# Mutating a nanobody against a bacterial PTS EIIA protein

The target is a bacterial PTS EIIA type-2 domain-containing protein: MKILDLIDPQCIKLELESRKKKELAEEMADLLFQSGKIKEKEKVKETMMEREKKGSSGIGEGIAIPHIMSSEVSQTLMAFGQSKKGINFASIDGKPIYLVFLLIGPANDAMLHLKILAKLCRFLHNSLFKEALLNANSKEEIIQAFAEEEKREG

The starting nanobody, numbered sequentially along its chain: QVKLQQSGGGLVQPGGSLRLSCAASESIHFLDILGWYRQAPGNQRELVATILFQSSMLYADSVKGRFTISRDNAKNTVYLQMNNLEPGDTAVYYCNLIDTLRPRSPIEYWGQGTQVTVSS

Every structure and binding effect described here is predicted by computation, not measured.

## F53N and T100Q

With F53N and T100Q, predicted affinity falls far below that of the starting design, our first reference. There, F53 in CDR2 sits against the target's I59, I65, H67 and C121, while T100 in CDR3 meets its A118 and C121. The variant has no reliable pose, perhaps because a small polar amide cannot replace a ring on this largely nonpolar patch, though T100Q may contribute.

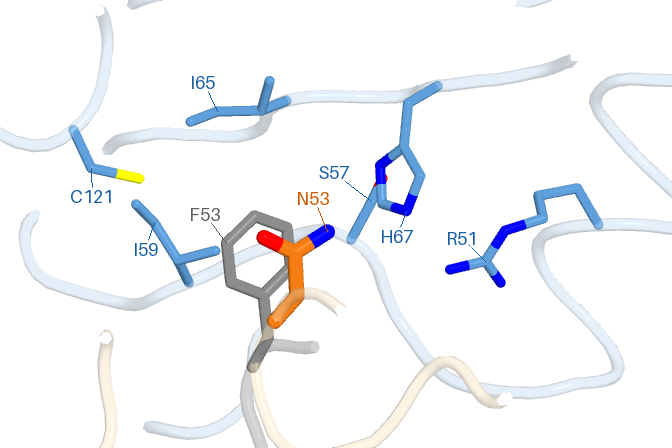
F53N near target I59, I65, H67 and C121, with the old side chain gray, the new one orange and target residues blue. Dashes in these pictures mark polar contacts in a single prediction; some don't hold up in repeat predictions, and the text doesn't count them.

## L101A and P103R

L101A and P103R, both in CDR3, leave predicted affinity about level, so the reference stays. Alanine still touches target H125, and R103 adds salt bridges to target E149 and E153. The like charge of target R152 nearby, along with lost packing on target A110 and L114, may cancel those gains.

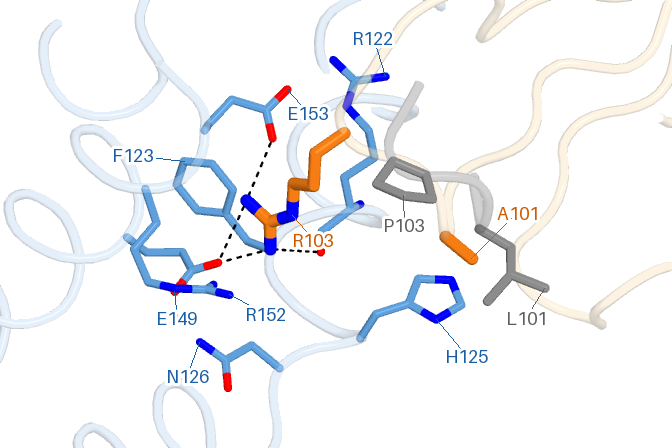
L101A and P103R with target R122, H125, E149, R152 and E153.

## I33L and P103V

The calculation strongly disfavors I33L with P103V. In the reference, I33 of CDR1 rests on the target helix at L114, L117 and A118, and P103 makes a backbone hydrogen bond to target R122. Both replacements remain hydrophobic, so side-chain or loop shape may be at fault, but the variant's pose is too uncertain to tell.

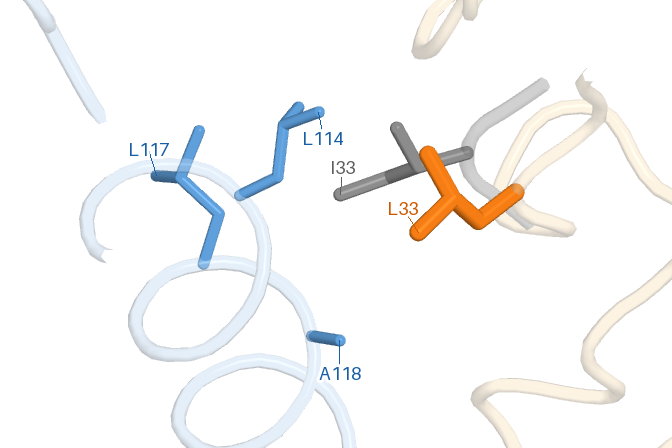
I33L beside target L114, L117 and A118.

## L31V and T100Y

The variant carrying L31V and T100Y underperforms in silico. The shorter V31 in CDR1 loses leucine's contact with target I59, and Y100 lies against target C121 and R122, giving up A118 and the backbone bond to H125. The binder shifts, possibly to accommodate the ring, and its framework residue Y37 leaves target M111.

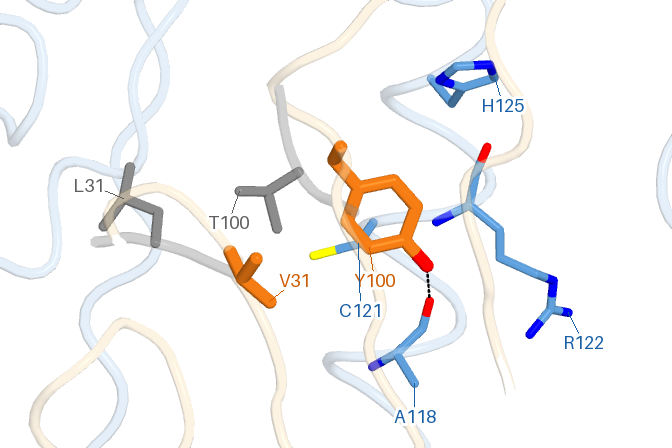
L31V and T100Y with target A118, C121, R122 and H125.

## R102W and P103I

R102W and P103I together make predicted affinity fall steeply. Both original CDR3 residues form backbone hydrogen bonds to target R122. Removing the proline and adding hydrophobic bulk might reshape this loop, although no dependable model of the complex emerges to show it.

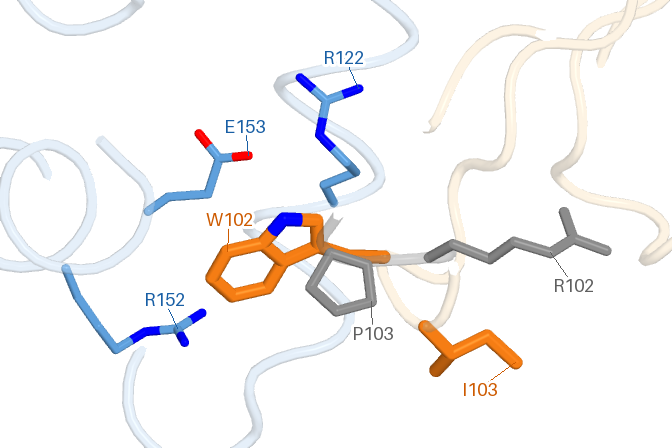
R102W and P103I near target R122, R152 and E153.

## H29L and I98T

Pairing H29L with I98T is heavily disfavored by the calculation. H29 in CDR1 only grazes target H125, whereas I98 in CDR3 nestles against target L114 and A118. A smaller, polar threonine seems a poor match for that surface, but the variant cannot be placed reliably and either mutation could matter.

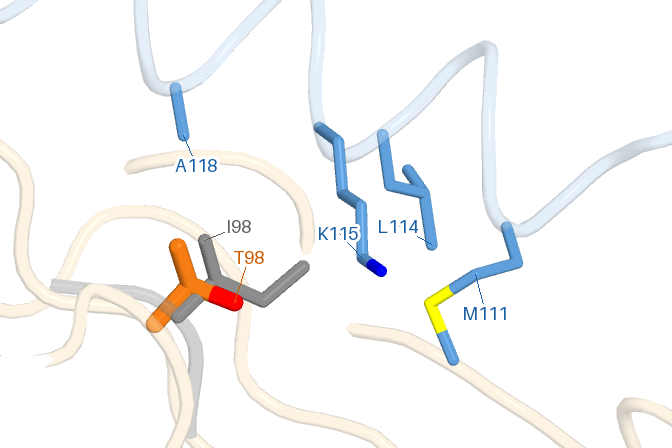
I98T beside target M111, L114, K115 and A118.

## S56D and T100W

With S56D and T100W, the nanobody badly underperforms in silico. Its original S56, in CDR2, hydrogen-bonds to target R51 and H67. Aspartate looks like a reasonable partner for arginine, yet no convincing pose results. Tryptophan may be too large for the spot T100 occupies on the target helix.

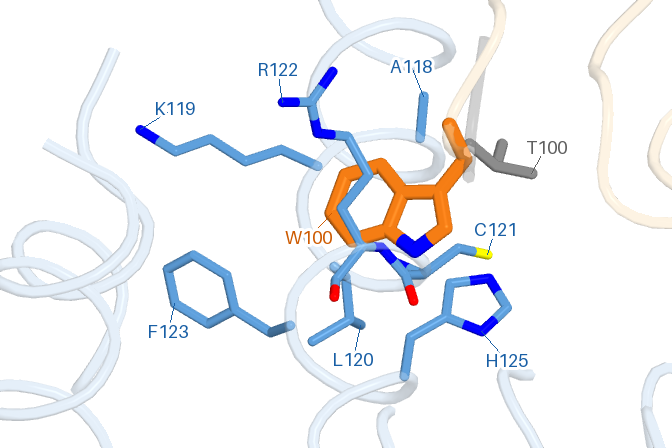
T100W among target A118, C121, R122 and H125.

## H29T and T100L

Predicted affinity falls sharply for H29T plus T100L, and the binding geometry is uncertain. Since H29 is peripheral, suspicion rests on position 100. Leucine's hydrophobicity should suit target A118 and C121, which suggests that threonine's compact shape counts for more.

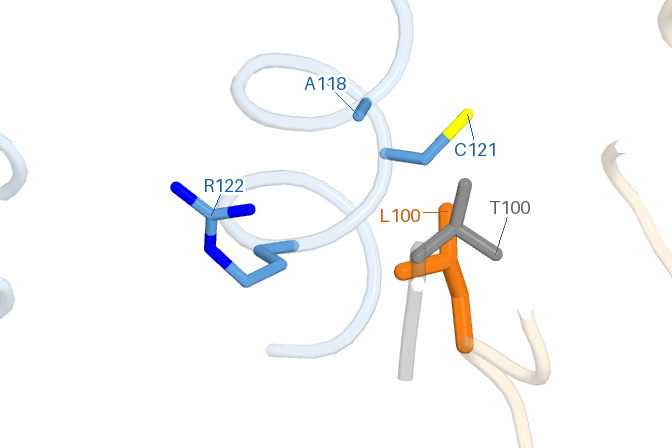
T100L next to target A118, C121 and R122.

## L31M and F53T

L31M combined with F53T is strongly disfavored by the calculation. L31 and F53 both cover target I59 in the reference, and the variant finds no trustworthy pose. As with F53N, losing the aromatic ring is a plausible cause, but again a second mutation clouds the picture.

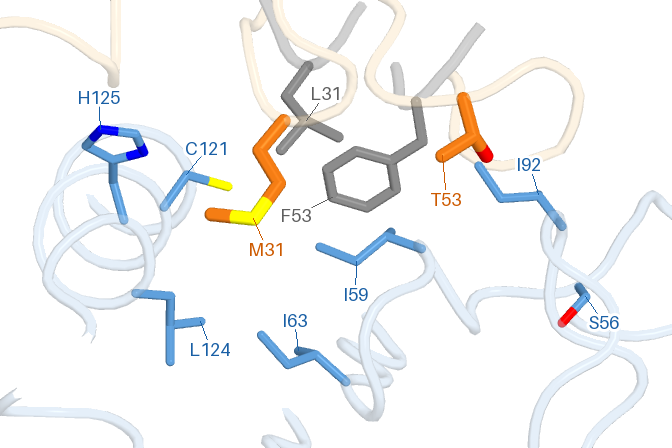
L31M and F53T with target I59, I92, C121 and H125.

## S55I and T100K

The S55I and T100K variant underperforms by a wide margin in silico, with no clear placement on the target. S55 in CDR2 only brushes target K54 and G55 in the reference. The likelier problem is a long, charged lysine where T100 sat, close to the target's positive R122.

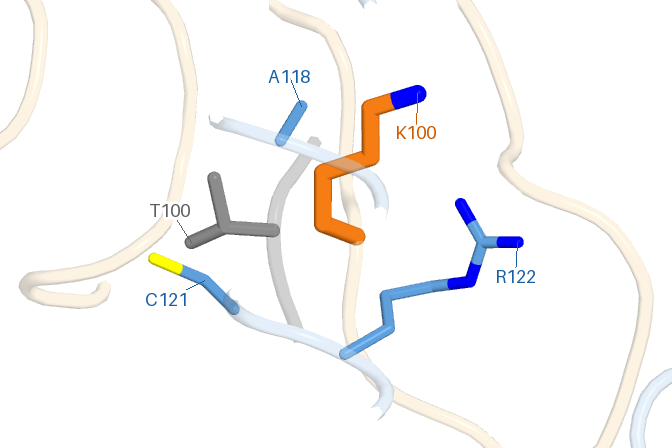
T100K next to target A118, C121 and R122.

## H29Q and S55Y

H29Q and S55Y bring a large fall in predicted affinity. Q29 makes no lasting contact, while Y55 hydrogen-bonds to target R51 and lies along R51, K54 and G55. However, the binder moves: I33 and I98 lose target L114, and T100 loses target A118. The new contacts apparently cannot repay that loss of helix packing.

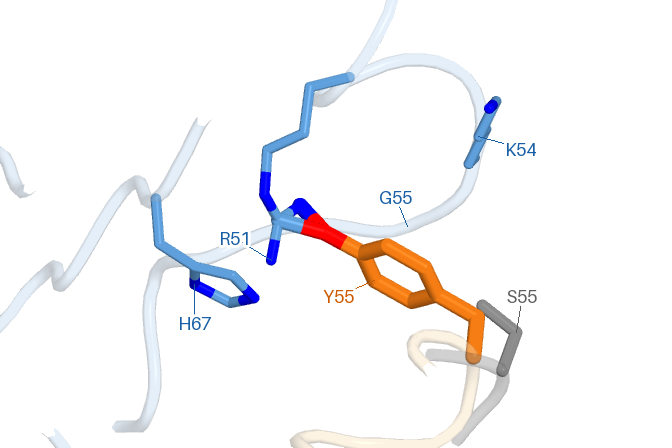
S55Y with target R51, K54, G55 and H67.

## Q54R and S56Q

Predicted affinity rises with Q54R and S56Q in CDR2, and this variant becomes the reference. Q56 gives up serine's hydrogen bond to target R51 but keeps one to H67, and now both touches target G55 and bonds to its backbone. Binder L52 also gains contact with target H67.

Glutamine's longer reach may suit the gap between the target's loop and strand. Position 54 has no stable contact before or after, though a contribution from R54 cannot be excluded.

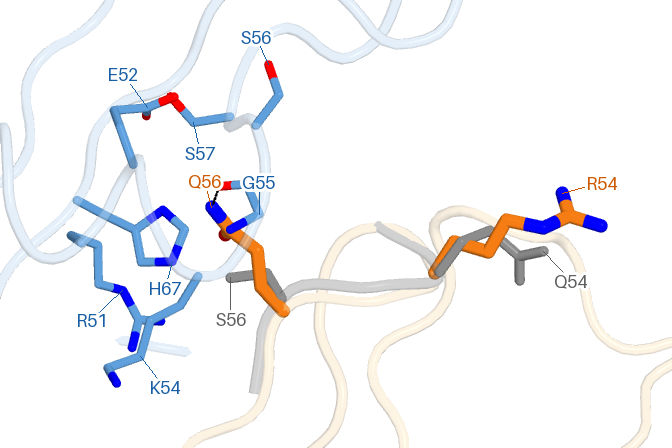
Q54R and S56Q near target R51, G55, S57 and H67.

## L31F and P106R

Against the new reference, L31F with P106R is heavily disfavored by the calculation. L31's contact with target I59 disappears, as does the backbone hydrogen bond from P106 in CDR3 to target R122, and neither replacement finds a steady partner. The binder repositions, pulling Q56 off target G55. Phenylalanine, like valine earlier, may fit here less well than leucine.

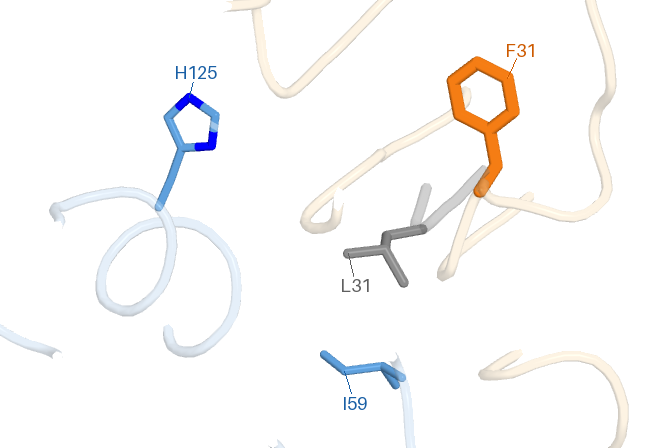
L31F with target I59 and H125.

## F30Y and L58M

F30Y and L58M together outperform the reference in silico, and both are carried forward. In CDR1, Y30 keeps the ring against target I92, while its added hydroxyl offers a natural explanation for a new hydrogen bond to the backbone of target I59. In CDR2, M58 lightly touches target M69 as well as R51. Either gain could help, even though binder L52 loses target L114.

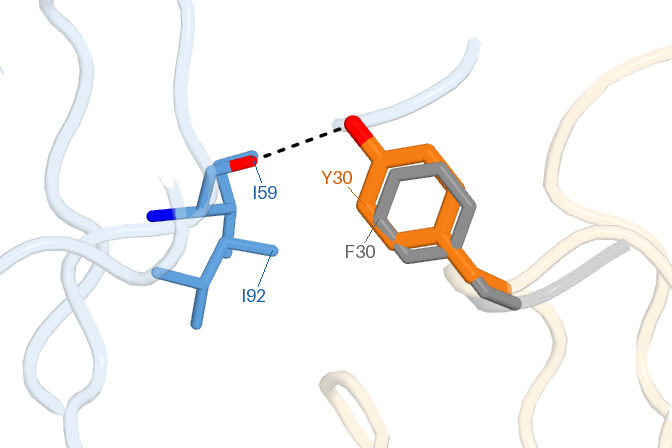
F30Y beside target I59 and I92.

## L101Q and P106E

Adding L101Q and P106E makes predicted affinity rise, giving a new reference. Q101 hydrogen-bonds to target H125, where leucine only rested against it, so a polar partner may suit this histidine. E106 has no persistent contact, and target R122 loses its links to binder positions 99, 105 and 106. The contacts therefore explain the gain only in part.

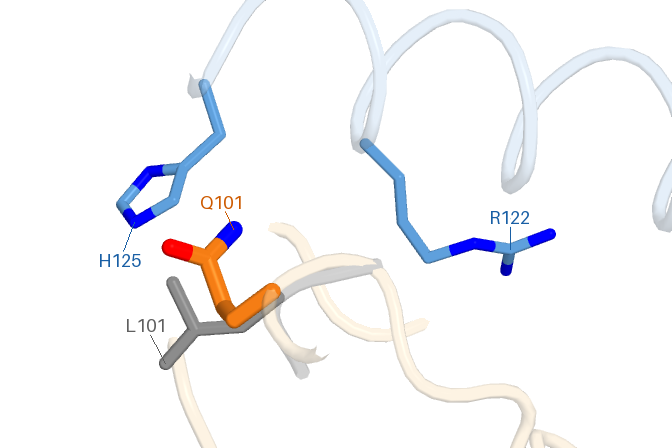
L101Q near target R122 and H125.

## Q56S and E108D

The reversion Q56S, paired with E108D, greatly underperforms in silico. Serine regains target R51 and keeps H67, but loses the target's G55 and S57. In CDR3, the shorter D108 scarcely reaches target K115, with which glutamate formed a salt bridge. Both mutations preserve polarity or charge, pointing to side-chain length as the likely issue.

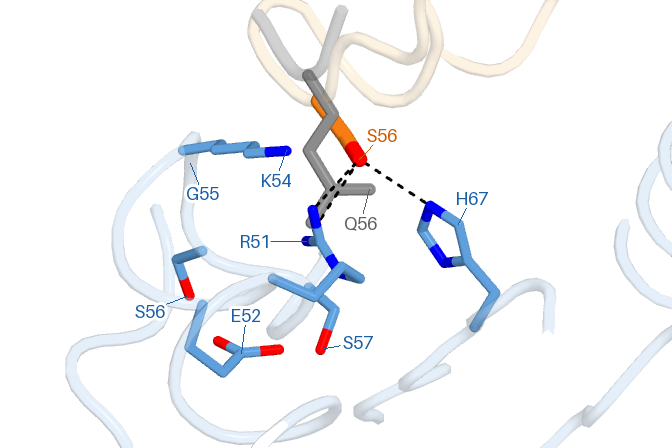
Q56S with target R51, G55, S57 and H67.

## I33W and E108M

For I33W with E108M, predicted affinity falls a long way, and no credible pose remains. Tryptophan probably crowds target L114 and A118, where I33 fits, and neutral methionine cannot keep the salt bridge to target K115. Their effects cannot be separated.

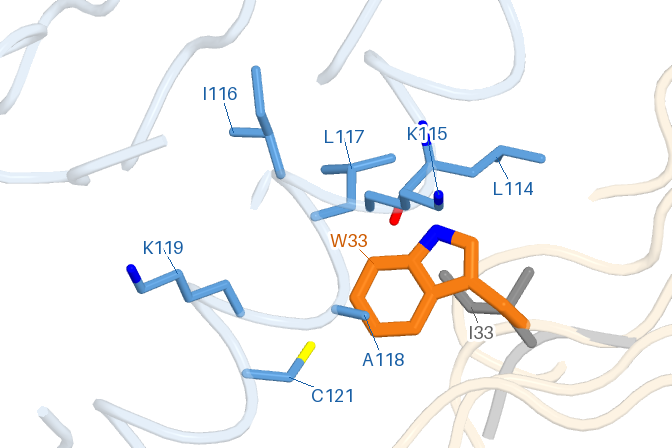
I33W among target L114, K115, L117 and A118.

## What this target wants from a binder

The best design carries F30Y, Q54R, S56Q, L58M, L101Q and P106E. It far outperforms the start in silico, and its interface is modelled with confidence.

Its sequence: QVKLQQSGGGLVQPGGSLRLSCAASESIHYLDILGWYRQAPGNQRELVATILFRSQMMYADSVKGRFTISRDNAKNTVYLQMNNLEPGDTAVYYCNLIDTQRPRSEIEYWGQGTQVTVSS

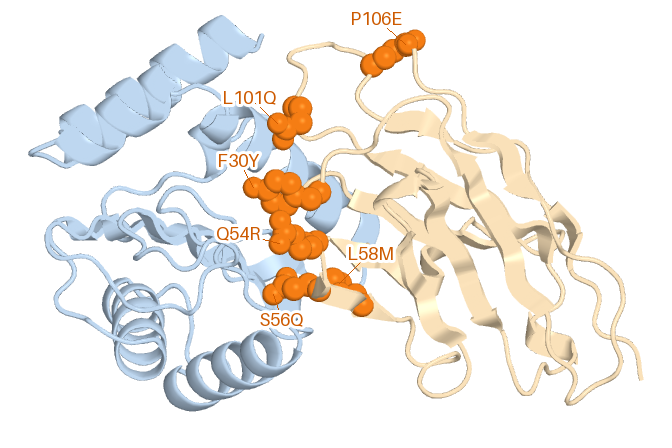
The whole final complex, with the target pale blue, the binder pale orange and the mutated side chains as orange spheres.

The predictions favor close, mostly hydrophobic packing along the target helix from A110 to C121. The binder supplies it through I33, T50, I98 and a compact T100, helped by framework residues Y37, L47 and W110. Next to this, aromatic F53 and aliphatic L31 cover the patch around target I59.

Around that core, the favored design uses polar side chains with enough reach: Y30 to the backbone of target I59, Q56 to target G55 and H67, Q101 to target H125, and E108 to target K115.

Because the mutations came in pairs, each single-position preference is an inference. Still, the predictions argue against enlarging binder position 100, putting small polar residues at 53 or 98, reshaping 31 or 33, shortening 56 and 108, or gaining peripheral contacts at the expense of the grip on the helix.